Designing a nanobody against a 2'-5' RNA ligase family protein

The target is a 2'-5' RNA ligase family protein from Roseobacteraceae: MIVTLGFDARSFARLDAERQALFPDRGYRLPAHLTLFHHLPGARQDLVQSRLAVLAARTRPPRLAFSGIREIGGGQGSAYAVRSPALLRLRADLARLWAPWLTRQDRRAFRPHITVQNKVPHEEGRAAREALLSRFVPFRGTGTALILCHYRGGPWERAGEWPFGAP

The starting nanobody, numbered sequentially along its chain, is: QVQLQESGGGLVQPGGSLRLSCAASGRTDNILYVSWFRQAPGKEREFVATAVVVGDFSFYADSVQGRFTVSRDNAKNTVYLQMNSLKPEDTAVYYCAIKKKLGSLRQRVYWGQGTQVTVSS

A model of the two together, with the target as the first chain:
């Protein structure tokens, strides 16, 4: 199971449009996403959903700062870097609670980001990243929900969405 | 369906210029990017230039940066590649590619048939 952060429609539309253009065609497309956990055990779905529902309801929408362009995939891609102290705290609380279930990938330091390109030849990736950097202007957004998805070998299947509480 | 037709190739001396065109016909809505690739004999197809529709920006391979410019004419559904200061190393078949959104989870890349560019003294 995968947990992602939903975010405001304006930021999503911009980032998703760039991802649609820049991410290689793989027969299907994933929308722009901010992953919190890549691999949670499917056998724990009821527990995970319950915890996400409770946490989302008592958490104010985290503010997001889109602060730069980050190289990923050893130079084969680019992501928008995200700064959000509130999101870091929320993610850390869940990581502590779910510590026995975390894979190595999910135990690494959490560096929130939104990938718009990966898995392209290195020269293409570098050229795209230089263009993104040259036009980049920092902007702000808001987290809106916690989202649970299933991985089915291709497109993600949404299993639940829990909006954050009022401020 | 989208059909792509490249034109403007030919023989040119080193230091010369050519302008390639890529005319798109059929269902030309929801274009995400336009890209140019090239393939020299005995080599793999390589990236040349991409124009991203959202945000209206372009990027280029290092070997052509500063010499080649990609542009669009939306009214004519045509993309151009202006190639200046041509070198023998630019000799290749040039291909236009368009990426199109077909639905919420679907997209497709369409390819032209190519146009030959030969740079020779």
């Amino acid at each position: 199971m995968i947990v992602t952060l939903g975010f405001d429609a304006r930021s999503f539309a911009r980032l998703d449009a760039e991802r649609q253009a820049l991410f290689p065609d793989r027969g299907y497309r994933l929308p722009a996403h901010l992953t919190l956990f890549h691999h949670l055990p499917g056998a724990r779905q009821d527990l995970v959903q319950s915890r996400l529902a409770v946490l989302a309801a008592r958490t104010r929408p985290p503010r997001l700062a889109f602060s730069g362009i980050r190289e990923i995939g050893g130079g084969q891609g680019s992501a928008y870097a995200v700064r959000s102290p509130a999101l870091l705290r929320l993610r850390a609380d869940l990581a502590r609670l779910w510590a026995p279930w975390l894979t190595r990938q999910d135990r690494r330091a959490f560096r929130p980001h939104i990938t718009v390109q990966n898995k392209v030849p290195h020269e293409e990736g570098r050229a795209a990243r230089e263009a993104l950097l040259s036009r980049f202007v920092p902007f702000r957004g808001t987290g809106t929900a916690l989202i649970l998805c299933h991985y089915r070998g291709g497109p993600w299947e949404r299993a639940g969405e829990w909006p954050f509480g009022a401020p | 369906q989208v059909q792509l037709q490249e034109s403007g190739g030919g023989l040119v001396q080193p230091g010369g210029s050519l302008r390639l065109s890529c005319a798109a016909s059929g269902r030309t809505d929801n274009i995400l990017y336009v890209s140019w690739f090239r393939q020299a004999p005995g080599k793999e197809r390589e990236f040349v230039a991409t124009a991203v529709v959202v945000g209206d920006f372009s990027f280029y391979a290092d070997s052509v940066q500063g010499r080649f410019t990609v542009s669009r004419d939306n009214a004519k559904n045509t993309v151009y590649l202006q190639m200046n200061s041509l070198k023998p190393e630019d000799t290749a078949v040039y291909y236009c590619a368009i990426k199109k959104k077909l639905g919420s989870l679907r997209q497709r890349v369409y390819w032209g048939q190519g146009t030959q560019v030969t740079v020779s003294s």

Every structure and every change in binding described here is a computed prediction, and none has been checked by experiment.

The first design makes the replacement V109T in the nanobody's CDR3, and predicted binding is improved. The valine only grazes D25, in a target loop. Threonine is about the same size but carries a hydroxyl, and it hydrogen bonds to D25 through both side chain and backbone. A polar group probably suits this acidic neighbor better than a methyl does. The binder's L105 also picks up contact with target P31. This design becomes the baseline.

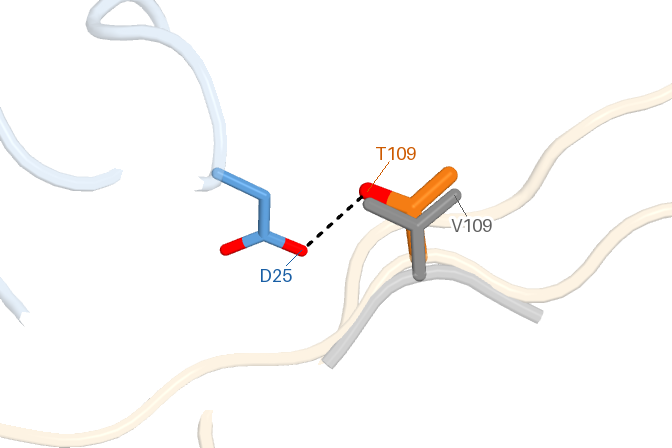
V109T beside target D25, with the old side chain in gray, the new one in orange and target residues in blue. The close-ups each come from a single predicted structure, whose polar contacts are dashed; the text goes by what most predictions agree on, which may be fewer bonds.

K99M, also in CDR3, is expected to hurt badly. The lysine donates hydrogen bonds to the backbone of target Q20, A21 and F23, where a helix gives way to a loop. Methionine has similar reach but no amino group to offer those carbonyls, which may be why the model finds no convincing way to dock this design.

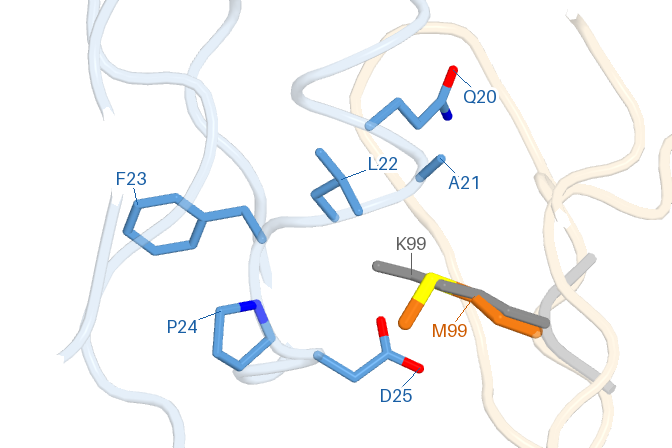
K99M overlaid on the baseline pose, near target residues Q20 through D25.

With F59V in CDR2, predicted binding is sharply reduced. The phenylalanine lies against target L22, A127, A128 and A131, a hydrophobic patch where small alanines leave room for a ring. Valine is probably too short to cover it, and no reliable binding pose emerges.

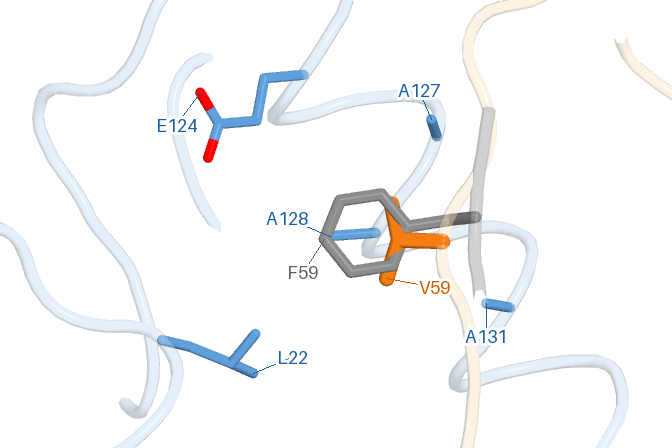
F59V with target L22, E124, A127, A128 and A131.

The next design combines F57V and S58Y in CDR2 with R106F in CDR3, and it is expected to hurt a great deal. In the baseline, F57 rests on target A131, L132 and R135, S58 brushes A131, and the backbone of R106 hydrogen bonds to target Q20. The variant cannot be placed with confidence. Losing the ring at 57 is a plausible cause, but the three effects cannot be separated.

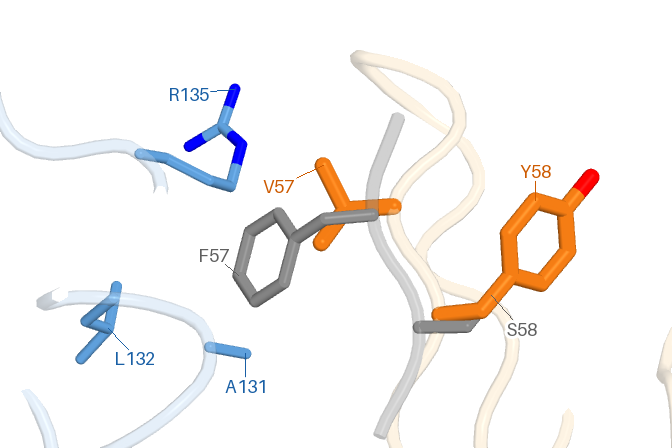
F57V and S58Y overlaid on the baseline pose, near target A131, L132 and R135.

S104Y in CDR3 is expected to help. The serine's backbone hydrogen bonds to target R29, whereas the tyrosine makes only glancing contact with target P31. The gains appear nearby: binder K99 forms a salt bridge with target D25, and binder L105 settles against target Y28 and R29, although binder Q107 loses its packing on R29. The tyrosine may therefore work by changing how the loop sits. It joins T109 in the baseline.

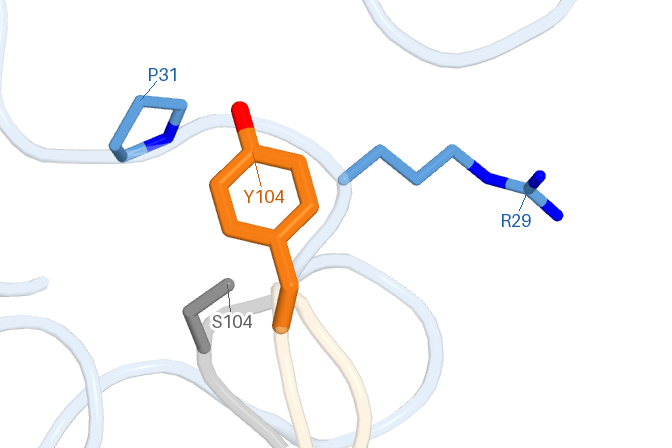
S104Y with target R29 and P31.

Predicted binding is reduced by V54I in CDR2. Valine touches both A17 and E18 on a target helix, while the larger isoleucine keeps only A17. Binder Q107 regains target R29, but K101 loses target Q20 and L105 loses target Y28 and L30. The extra bulk seems to nudge the binder enough to loosen CDR3.

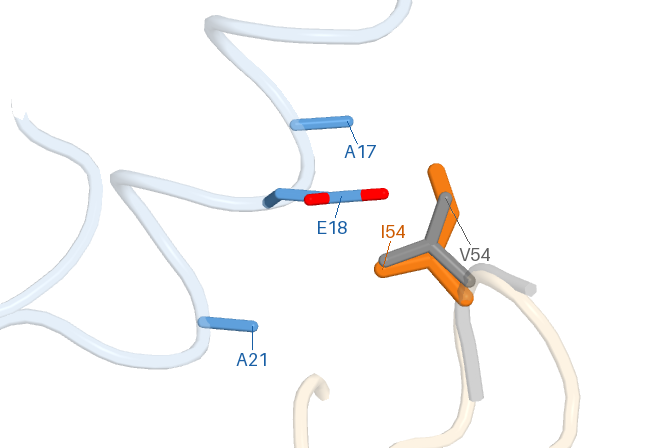
V54I with target A17, E18 and A21.

Making S58N and F59R in CDR2 along with G103R in CDR3 leaves predicted binding greatly reduced. The nanobody docks differently. R59 hydrogen bonds to the backbone of target A57, away from the patch that F59 covered. N58 has no stable contact, and position 103 trades a light touch on target Q20 for one on Q45. Putting a charge on the hydrophobic patch is a likely problem, though the other replacements may contribute.

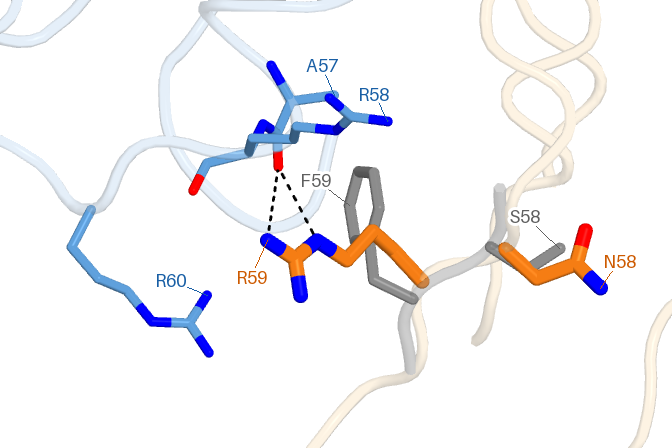
F59R and S58N, with the two binders superimposed, near target A57, R58 and R60.

L105F in CDR3 is expected to hurt. Leucine nestles along the target loop from Y28 to P31. Phenylalanine packs only against P31, with a hydrogen bond between its backbone and that of R29. Binder Y104 gains contacts with target R29 and P31, but the K99 salt bridge goes, as do the contacts of binder V54 with target E18 and binder Q107 with target Y28. A flat ring apparently fits this loop less well than a branched chain.

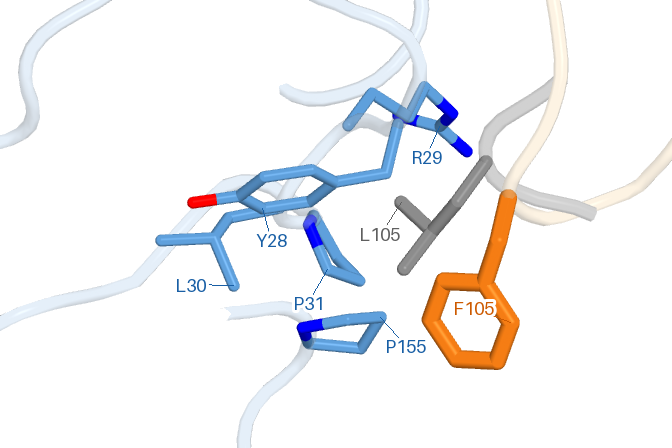
L105F with target Y28, R29, L30, P31 and P155.

When V54I, S58T and L105Y are made together, predicted binding is reduced. I54 again holds target A17 without E18, and T58 skims target A131 as serine did. Y105 behaves like the phenylalanine, keeping P31 and bonding to the R29 backbone while giving up the broader packing. The K99 salt bridge is lost again too. This fits the separate results at 54 and 105, without showing which matters more.

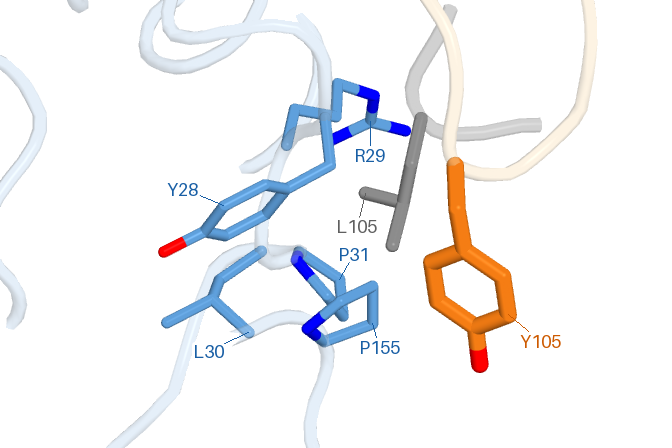
L105Y with target Y28, R29, L30, P31 and P155.

For F57K and F59S in CDR2 plus T109I in CDR3, predicted binding is heavily reduced. The design strips both rings from the hydrophobic surface around target A131 and removes the hydroxyl that bonds to target D25. No dependable pose is found, and any of these losses could be responsible.

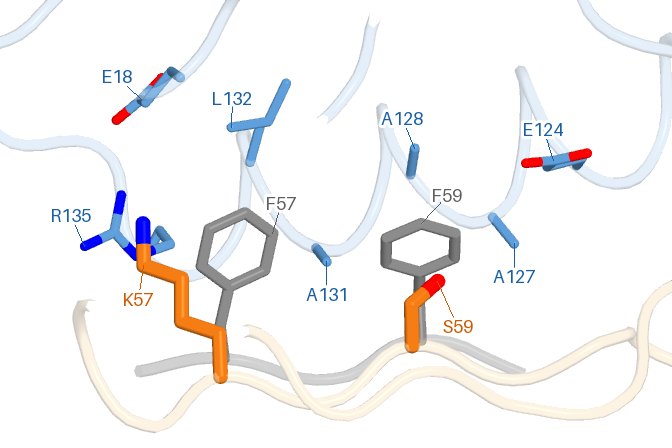
F59S and F57K overlaid on the baseline pose, near target residues including A127, A128, A131, L132 and R135.

G103F in CDR3 is expected to hurt severely. The glycine hardly meets target Q20, so its contacts do not explain why the variant has no trustworthy pose. Glycine allows backbone angles that other residues resist, and the loop may need that freedom.

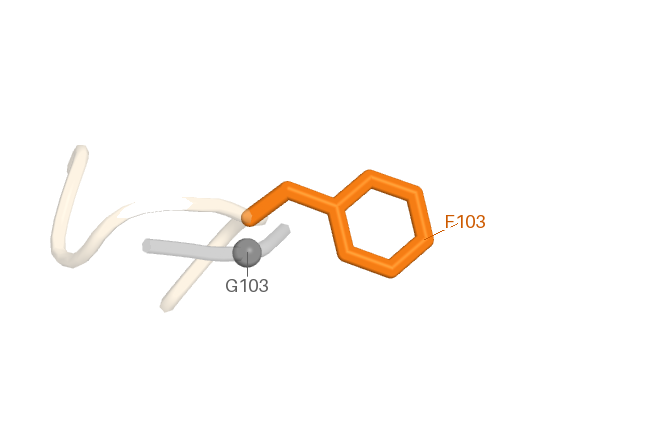
G103F overlaid on the baseline pose, with no target residue close enough to draw.

The combination of Y33T in CDR1, G55L in CDR2 and K101Q in CDR3 is expected to help. T33 keeps the tyrosine's contact with target A21. L55 retains the glycine's backbone hydrogen bond to target R135 and adds packing on A17 and E18, taking over from binder V54. Q101 has less contact with target Q20 than the lysine had, but binder Q107 now hydrogen bonds to the Q20 backbone and to R29. The K99 salt bridge disappears, so it is evidently dispensable. The leucine is an appealing explanation, but no replacement is tested alone. All three enter the baseline.

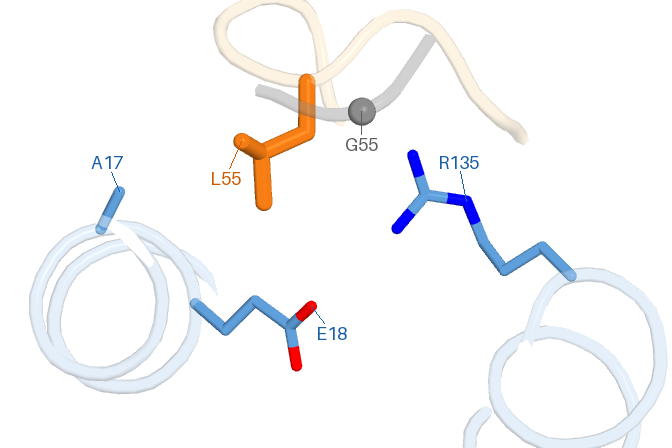
G55L with target A17, E18 and R135.

Predicted binding is reduced with V52I and S58T in CDR2 and R108T in CDR3. I52 presses more firmly on target A21 and L22 than valine does, but binder L55 loses target A17. T58 and T108 give up their predecessors' faint contacts with target A131 and D25, respectively. Closer packing in one place may come at a neighbor's expense.

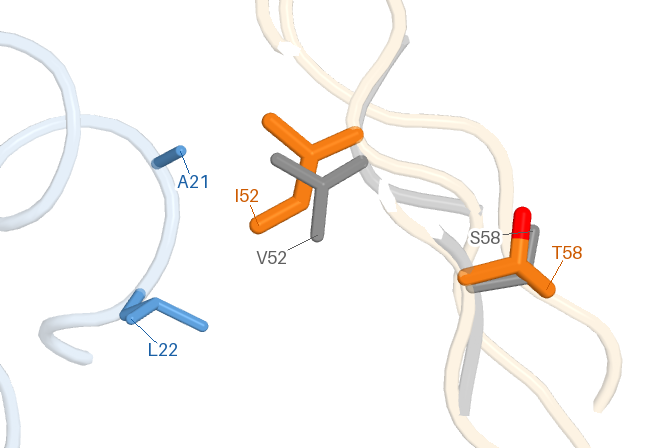
V52I and S58T, with target A21 and L22.

F59L in CDR2 is expected to hurt. Leucine still reaches target A127 and A128 but misses L22 and A131, and binder L55 loses its backbone bond to target R135. The nanobody stays docked, unlike with valine, yet hydrophobic character alone seems insufficient without the breadth of a ring.

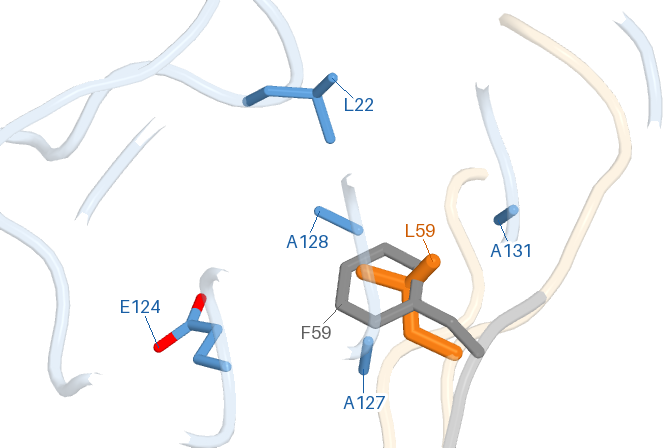
F59L with target L22, E124, A127, A128 and A131.

Introducing T33E, V54E and R108E, one in each CDR, leaves predicted binding far lower, with no credible pose. In the baseline, T33 and V54 sit at target A21, and R108 just reaches target D25. Carboxylates may be poorly tolerated against a nonpolar alanine and near the target's acidic E18 and D25, though no single replacement can be blamed.

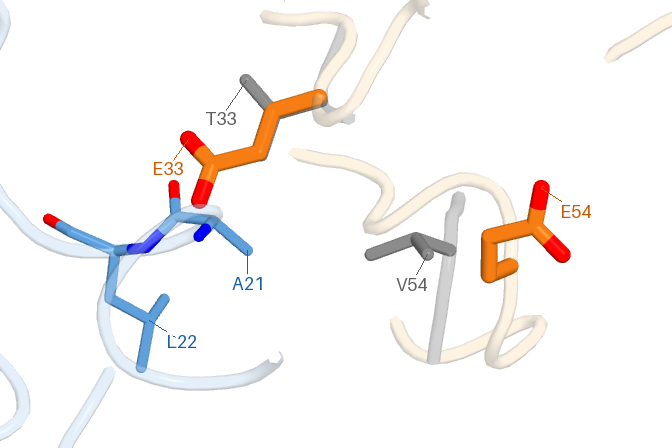
T33E and V54E overlaid on the baseline pose, near target A21 and L22.

With F59Y in CDR2, predicted binding is essentially unchanged. Tyrosine covers target L22, A127, A128 and A131 just as phenylalanine does. Set beside valine and leucine, this suggests that the ring is what counts and the hydroxyl adds little. The baseline keeps F59.

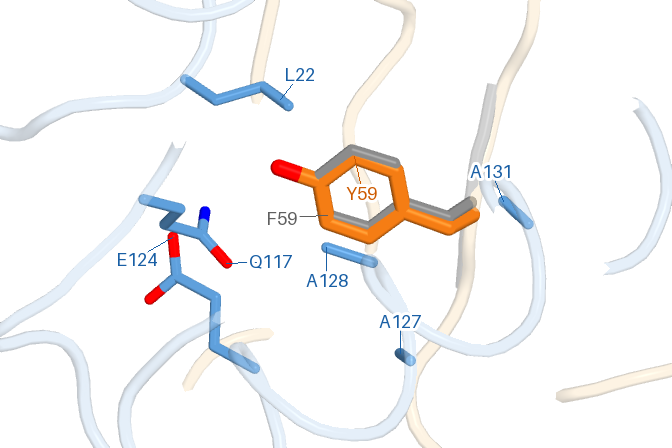
F59Y with target residues including L22, A127, A128 and A131.

S58I in CDR2 is expected to make little difference. Serine has only a marginal contact with target A131, and isoleucine has no lasting one. This side chain probably points away from the target, unlike the rings on either side. The serine stays.

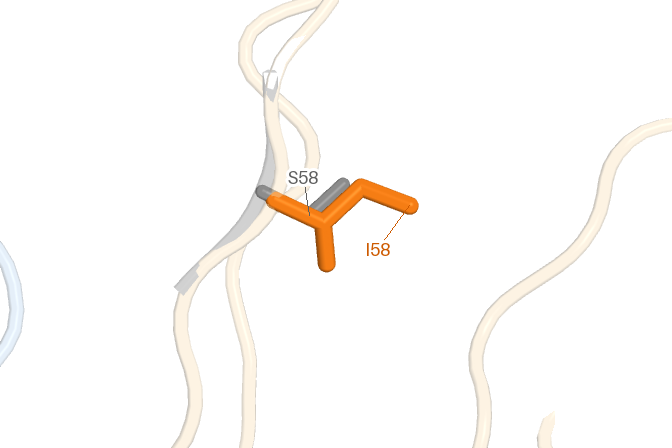
S58I, with no target residue close enough to draw.

T33S and V34A in CDR1, with Q101K in CDR3, leave predicted binding about the same. S33 touches target A21 more lightly than threonine, position 34 stays off the interface, and either residue at 101 only brushes target Q20. Binder F47 loses target A127, while L55 and Q107 lose hydrogen bonds to target R135 and R29. The contacts do not explain why this costs so little. The baseline is retained.

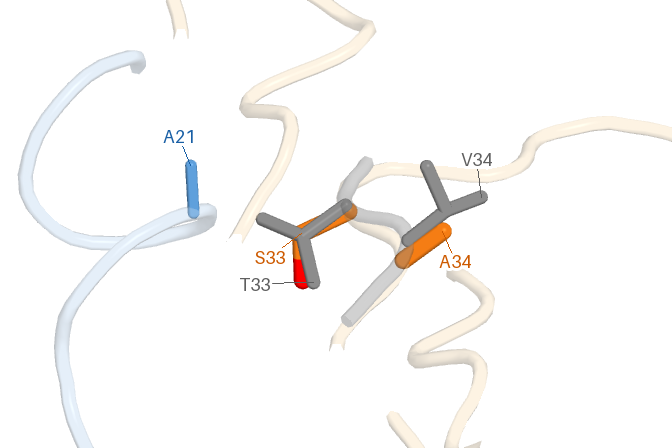
T33S and V34A, with target A21.

The best design carries Y33T, G55L, K101Q, S104Y and V109T, and its predicted binding is greatly improved over the start, with a confidently modelled interface.

Its sequence is: QVQLQESGGGLVQPGGSLRLSCAASGRTDNILTVSWFRQAPGKEREFVATAVVVLDFSFYADSVQGRFTVSRDNAKNTVYLQMNSLKPEDTAVYYCAIKKQLGYLRQRTYWGQGTQVTVSS

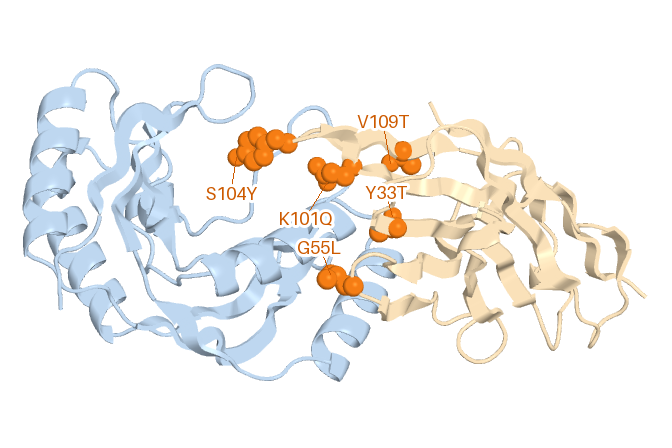
The final complex, with the target in pale blue, the binder in pale orange and side chains that differ from the start as orange spheres.

Against this target, the predictions favor an aromatic ring at binder position 59, either phenylalanine or tyrosine, over the patch formed by target L22, A127, A128 and A131. Binder F57 extends that cover toward target R135 and looks worth keeping, although it is only ever replaced in combination. The best design also lays L55 against target A17 and E18, and its framework contributes F47 against target E124 and A127 and a salt bridge from D62 to target R126.

In CDR3, the predictions favor lysine at 99 to bond with the target backbone around Q20 to F23, leucine at 105 to fit the loop around target R29 and P31, and threonine at 109 beside target D25. They also favor tyrosine at 104 and glycine at 103, perhaps for loop shape, while Q107 bonds to target Q20 and R29. Binder positions 58 and 101 look more forgiving. The models argue against smaller or charged side chains at 59, methionine at 99, bulk at 103, rings at 105, isoleucine at 54 and a cluster of new acidic residues facing target A21 and D25.